The starting design is a 65-residue helical minibinder against a Chloroflexota protein of the glyoxalase/bleomycin resistance protein/dioxygenase family. Binding was never measured; every structure and effect described here is a computed prediction.

Target sequence: MFTKIGTITIGVSDQDKALDFYVHKLGFEKVDDQPMSETERWLEIALPGTQTHIMLGLRGQSGGNATGMTGFVLHTDNIEETCATLKARGVTLTQELTTQPWGKWAQFADLDNNEFGIWAPAW

Starting binder: PTQKDYEVIARPLSDEVLLIIHNAALIDLWKYNRQLEAGEKGAQPFYDENFKIAKGVLQVMMENR

Co-folded model of the target and the binder:
């Protein structure tokens, strides 16, 4: 039977600009970068020490056409510091950090309006 | 269903499936929270259900660590 979710895809308009954003603003690392077609390369990133890779695919090609909430939620050991760091790096929070009965929550968008949640427990 | 019922349902699931379900419940909780703040009272049962799911799944994920 299946053993893991190996790779998920995020659609972007410019693979180089997206790579720079995810690496330098969000702390991802590049884990694969190979030619694929005349217009698109196979570009994968991951958070250090994690198993799941994100493929940054061109919209209208391998990246599909979806925009908005990706359904991905990033966890952090210190959500206050993480949100402050993101803001200092110029990442716009689409939902400022708030404390809810189900945890602490914030949201940000990448350069292409793919939105992510940020969560940590509050109890 | 109660939070404990969701814990029972969650126990045989892999850590990756648990994380997917937890993430989905958090996204829905934020959506319904916004609807409730806007006065859409019909969101309350969905908010309450997703809260139980999120807590039940999280409990199992914590037990597995």
């Amino acid at each position: 039977m299946f053993t893991k979710i190996g790779t998920i895809t995020i659609g972007v308009s410019d693979q180089d600009k997206a790579l720079d954003f995810y690496v330098h603003k969000l702390g991802f690392e590049k884990v694969d970068d190979q030619p694929m077609s005349e217009t698109e390369r196979w570009l994968e990133i991951a958070l250090p020490g994690t198993q799941t890779h994100i493929m940054l695919g061109l919209r209208g090609q391998s990246g599909g056409n979806a925009t908005g909430m990706t359904g991905f939620v990033l966890h952090t050991d210190n959500i206050e510091e993480t949100c402050a760091t993101l803001k200092a790096r110029g990442v716009t929070l689409t939902q400022e950090l708030t404390t809810q009965p189900w945890g602490k929550w914030a949201q940000f968008a990448d350069l292409d309006n793919n939105e992510f949640g940020i969560w940590a427990p509050a109890w | 269903p109660t939070q404990k019922d969701y814990e029972v349902i969650a126990r045989p699931l892999s850590d990756e499936v648990l994380l997917i379900i937890h993430n989905a419940a958090l996204i829905d909780l934020w959506k319904y929270n916004r609807q409730l703040e806007a006065g859409e009272k019909g969101a309350q049962p969905f908010y309450d259900e997703n809260f139980k799911i999120a807590k039940g799944v999280l409990q199992v994920m914590m037990e597995n660590r």

The binder's second helix supplies most of the interface. Its E16 and I20 meet target I5, while N23 and I27 lie against target V73. Its H22, L26, L29 and W30 sit among the target tryptophans W102, W105 and W119. From the third helix, Y47 and F51 reach target W102, and L58 touches target W119 and W123. Each mutant is compared with the parent sequence, meaning the best design so far.

How does L26M/I27T alter the way the binder recognises the target?

Result: Predicted recognition worsens sharply. In the parent sequence, L26 contacts target W102, W105 and W119, and I27 covers target M69, G71 and V73. The mutant cannot be placed reliably, and neither edit can be blamed alone.

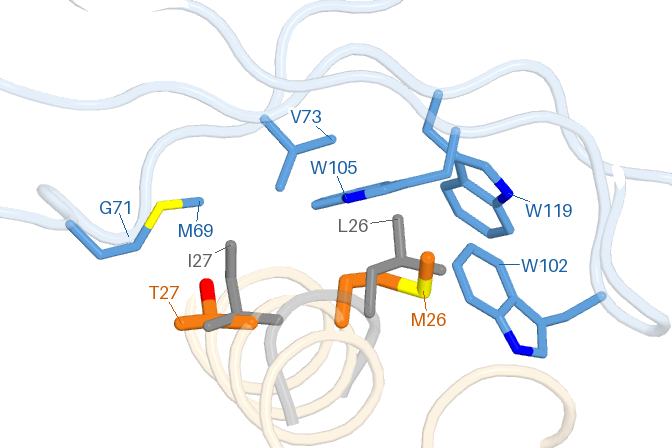
L26M/I27T near target M69, V73, W102, W105 and W119, with old side chains gray, new ones orange and target residues blue. Throughout, dashed lines are the polar contacts of just the one model drawn; the description keeps to bonds found in a majority of the models.

How is the thermodynamic favourability of binding affected by I20A/N23E?

Result: It is predicted to fall steeply, and no dependable binding mode emerges. Alanine may be too short to reach target I5, and glutamate may bring a charge against the nonpolar target V73.

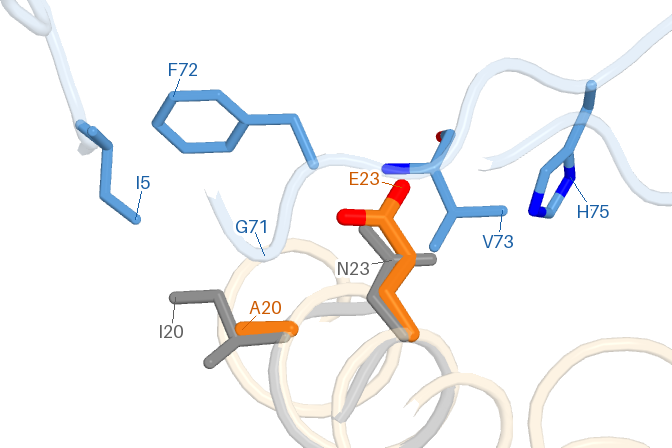
I20A/N23E laid onto the parent pose, beside target I5, V73 and H75.

If the binder carried L26M/F51M, would its binding get stronger?

Result: No, it is expected to weaken greatly, with the binder's placement left uncertain. Both original side chains touch target W102, and F51 also meets target P101. Flexible methionines may support this loop less well.

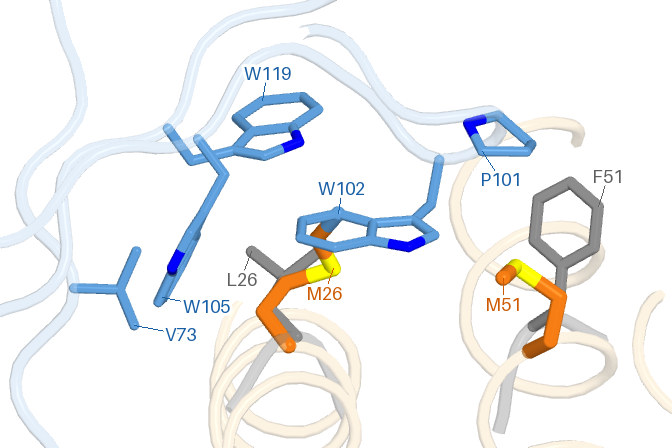
L26M/F51M with target P101, W102, W105 and W119.

Does the L58Y mutant enhance binding?

Result: Yes, predicted binding improves greatly, and this becomes the parent sequence. Tyrosine keeps leucine's contacts with target W119 and W123 and also reaches P121, suggesting that a broad ring suits this aromatic patch. Elsewhere, binder K55 meets target W123, and binder N33 takes over from Y47 in hydrogen bonding to target W102.

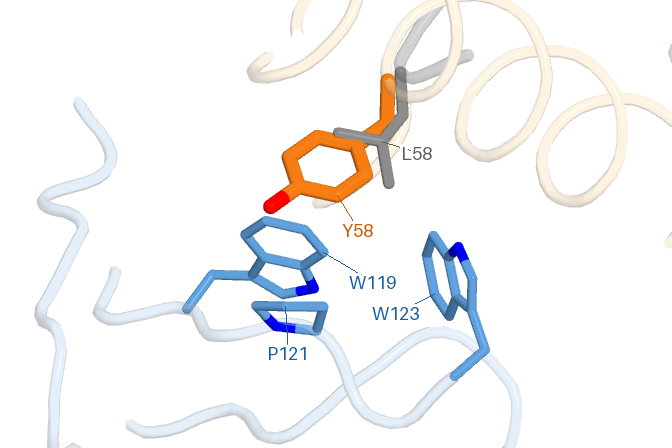
L58Y with target W119, P121 and W123.

If the N23V mutant were made, would it lose grip on the target?

Result: Yes, its modelled grip loosens greatly, leaving no trustworthy pose. Valine might seem a good partner for target V73, but asparagine's shape or polar amide apparently matters more.

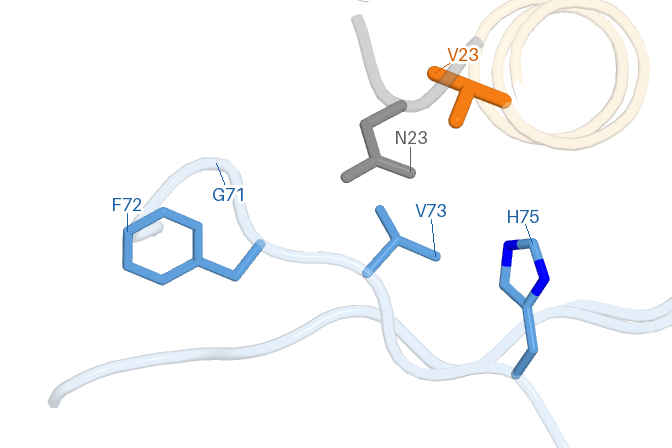
N23V laid onto the parent pose, beside target V73 and H75.

How does H22F/K55F alter recognition of the target?

Result: Predicted recognition improves, and both edits carry forward. F22 keeps target W119 and adds H75, while F55 keeps target W123 and adds W102. Binder N23 gains a hydrogen bond to target H75, though binder N33 loses its bonds to target Q100 and W102. Wider aromatic contact may explain the pair's gain.

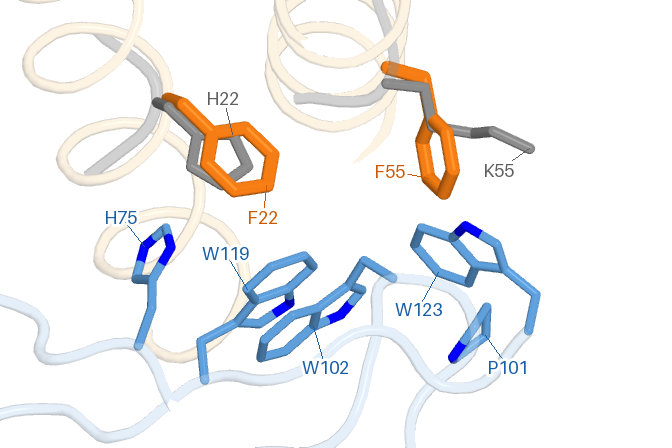
H22F/K55F with target H75, W102, W119 and W123.

What does I27M/F51W do to the favourability of binding?

Result: Computed favourability drops sharply. M27 trades target G71 for W105, while W51 touches target P101 and W102 just as phenylalanine did. These modest contact changes do not explain so large a loss.

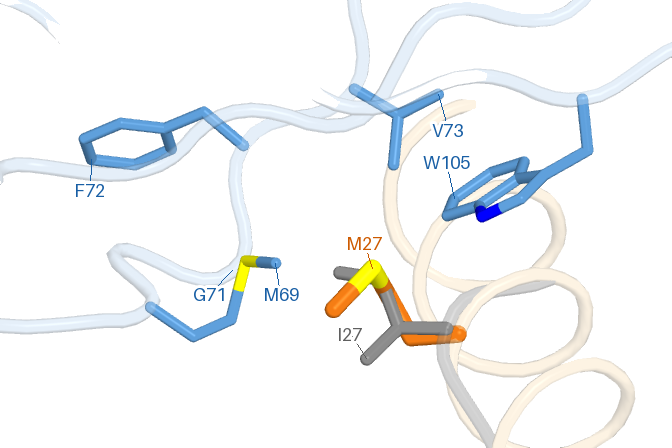
I27M with target M69, G71, V73 and W105.

Would a binder carrying N23Q/L26M bind more strongly?

Result: No, it is predicted to bind far more weakly. Q23 loses asparagine's contacts with target V73 and H75, and M26 loses target W102. The binder shifts, taking its I20 off target I5 and its I27 off target V73. The longer side chains may not fit the original arrangement.

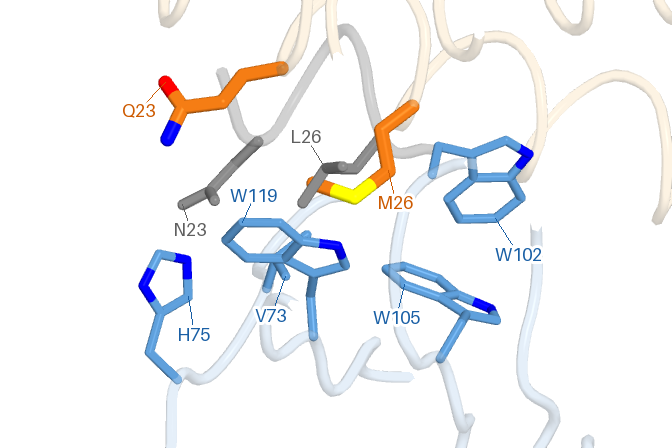
N23Q/L26M with target V73, H75, W102, W105 and W119.

Does L19E enhance binding to the target?

Result: No, predicted binding is essentially unaltered, so L19 stays. Either side chain only grazes target H75, which may be why a charge is tolerated. Binder N33 regains hydrogen bonds to target Q100 and W102 without evident benefit.

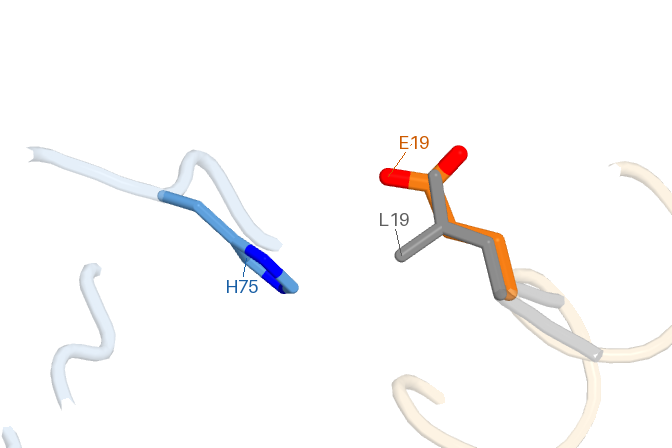
L19E beside target H75.

Would the N23F mutant lose its grip?

Result: Yes, its predicted grip is far looser, and its position is unresolved. Phenylalanine cannot reproduce asparagine's hydrogen bond to target H75 and is probably too bulky beside target V73.

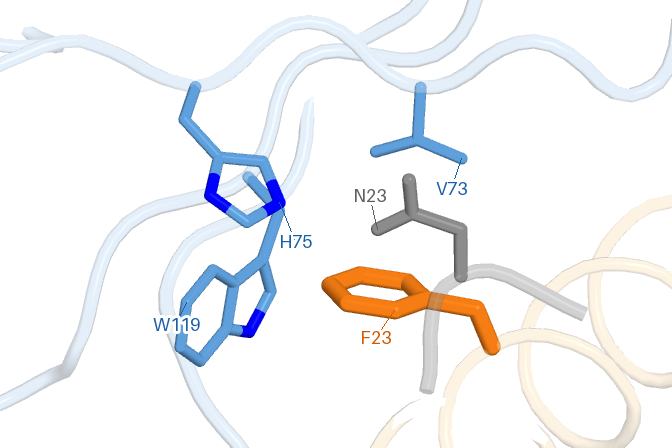
N23F with target V73, H75 and W119.

How does F55Y/Y58R change the way the target is recognised?

Result: Modelled recognition worsens. Y55 retains target W102 and W123 and adds a hydrogen bond to the backbone of target P101. R58 still lies against target W119 and W123, perhaps less snugly than a ring, but either edit could be responsible.

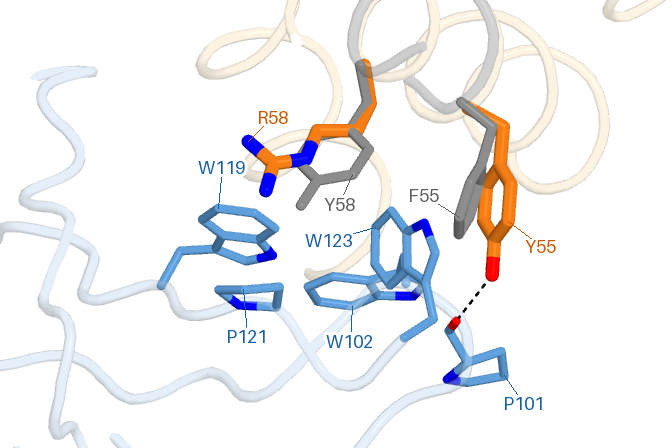
F55Y/Y58R with target P101, W102, W119 and W123.

How does N23S/I27Y affect the thermodynamic favourability of binding?

Result: It is predicted to go down. S23 still touches target V73 but loses the bond to H75. Y27 adds contact with target W105 and hydrogen bonds to the target backbone at F72 and G117, while binder W30 moves its hydrogen bond from target Q107 to Q95. Extra contacts need not mean a better fit.

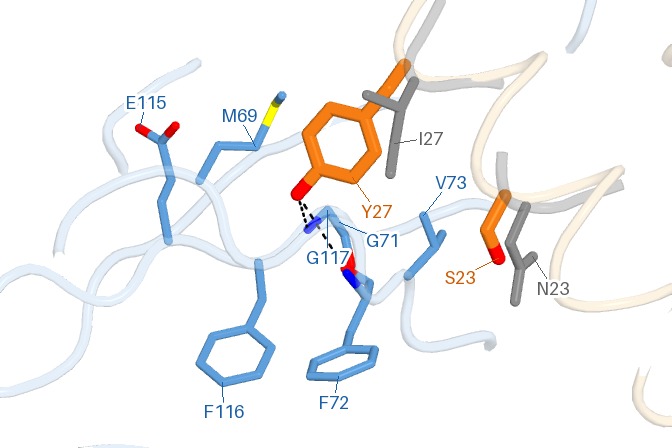
N23S/I27Y with target M69, G71, F72, V73 and G117.

If the binder carried F22H/Y58L, would binding strengthen?

Result: No, it is expected to weaken greatly. With these starting residues restored, position 22 loses target H75 and position 58 loses target W119. The loss agrees with the earlier benefit of L58Y alone, although two positions change here.

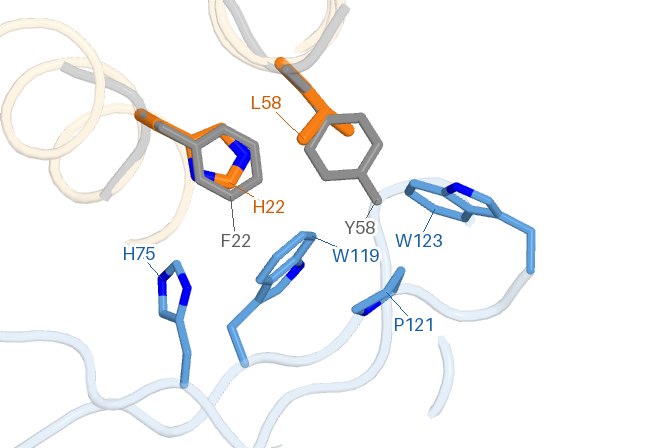
F22H/Y58L with target H75, W119, P121 and W123.

Does the E16D/N33T mutant enhance binding?

Result: Yes, predicted binding improves, and both edits join the parent sequence. D16 keeps the hydrogen bond to the backbone of target I5 but gives up packing against K4 and I5. T33 hydrogen bonds to target W102, whereas N33 only brushed target Q100. That bond may help, but neither edit is tested alone.

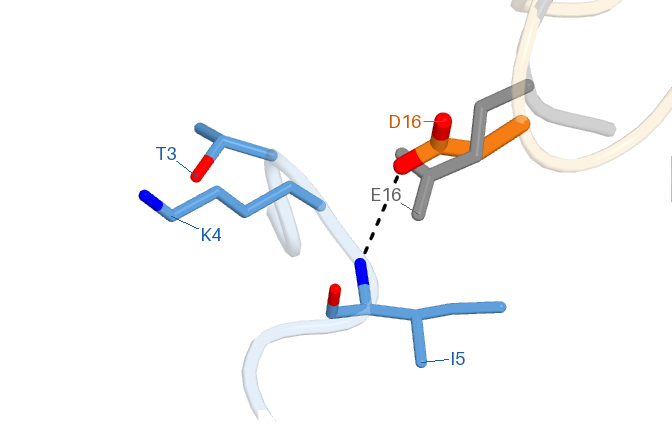
E16D with target T3, K4 and I5.

Would F22H on its own loosen the binder's grip?

Result: No, the computed grip stays about the same, and F22 is retained. Histidine still meets target W119, although binder positions 22 and 23 both lose their links to target H75. This suggests that Y58L drove the loss in F22H/Y58L.

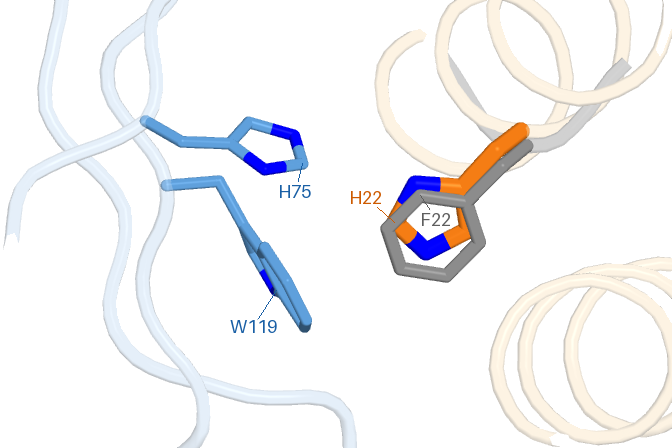
F22H with target H75 and W119.

How does L19T/L26Y alter recognition?

Result: Predicted recognition becomes far worse. T19 loses a marginal contact with target H75, Y26 loses target W105, and binder N23 no longer bonds to target H75. Since position 19 tolerated glutamate, a poor fit of tyrosine among the tryptophans is the likelier cause.

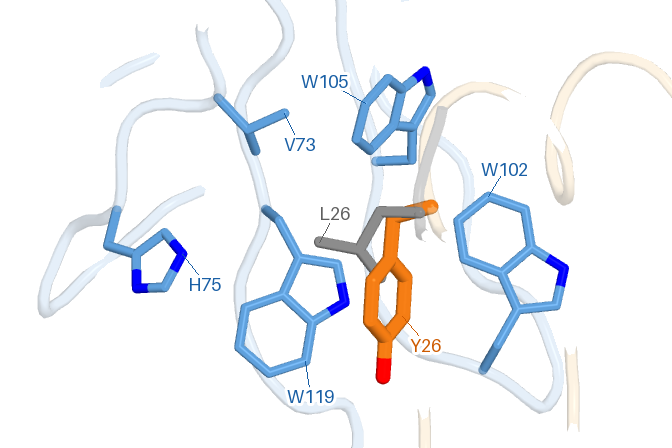
L26Y with target H75, W102, W105 and W119.

How is the favourability of binding affected by F55K/R65Q?

Result: It is predicted to be roughly unaffected, and neither edit is kept. K55 loses target W102 but still reaches W123, plausibly through its hydrocarbon stem. Binder position 65 makes no lasting target contact in either form.

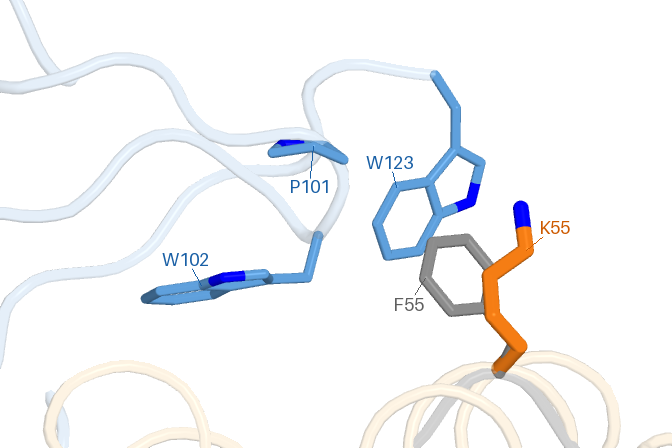
F55K with target P101, W102 and W123.

Would binding get stronger with L19P/L26A?

Result: No, modelled binding weakens. A26 retains target W105 but no longer reaches W102 or W119. P19 has no stable target contact and may also strain the second helix, since proline lacks a backbone hydrogen bond donor.

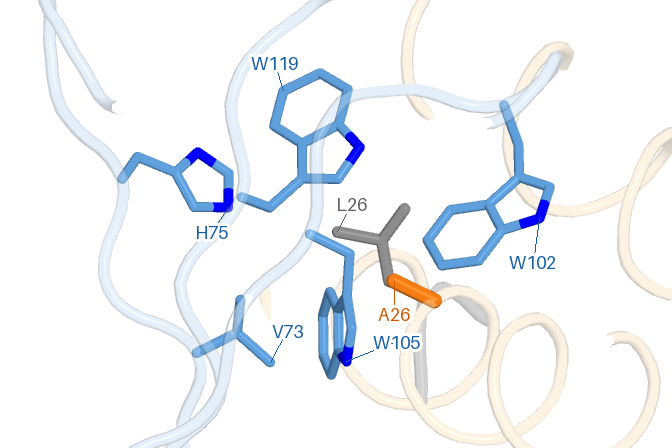
L26A with target W102, W105 and W119.

If the I27V mutant were made, would it lose grip?

Result: No, its predicted grip is about the same, and I27 stays. Valine keeps target M69 and G71 while losing V73, so a slightly smaller branched side chain appears sufficient.

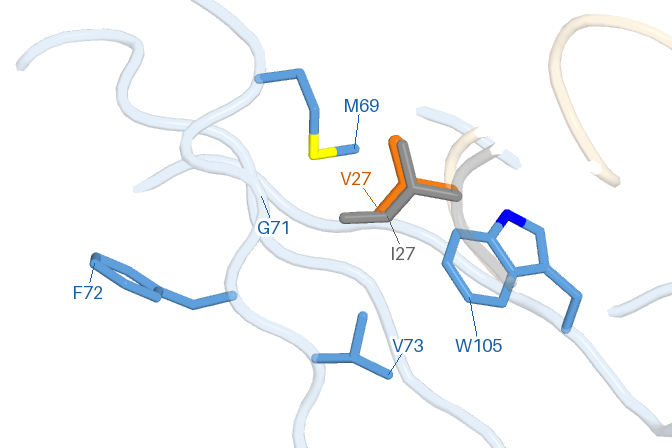
I27V with target M69, G71 and V73.

The best design overall carries E16D/H22F/N33T/K55F/L58Y. It is predicted to bind far better than the start, with a confidently modelled interface.

Final binder: PTQKDYEVIARPLSDDVLLIIFNAALIDLWKYTRQLEAGEKGAQPFYDENFKIAFGVYQVMMENR

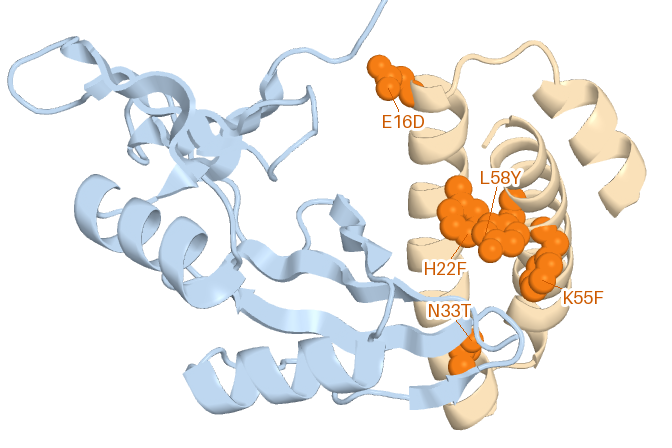
The whole final complex, with the target pale blue, the binder pale orange and side chains that differ from the start as orange spheres.

The predictions favour a binder that lays nonpolar side chains across the target's strands and surrounds its tryptophans. The clearest preference is for tyrosine over leucine at binder position 58, against target W119 and W123. At the centre, they favour asparagine at 23 beside target V73 and H75, leucine at 26 among target W102, W105 and W119, and isoleucine or valine at 27 over target M69 and G71. Binder I20, L29, W30, Y47 and F51 complete this surface, though none is varied alone.

Around the edge, binder D16 and T33 are favoured as a pair, hydrogen bonding to the target's I5 backbone and to W102. Phenylalanines at 22 and 55 help together, yet either can revert with little predicted cost, and positions 19 and 65 show some tolerance. The predictions argue most directly against valine or phenylalanine at 23. Every mutant that replaces binder L26 or F51, or puts threonine, methionine or tyrosine at 27, also fares worse, so these edits are best avoided too, although each is seen only alongside a second change.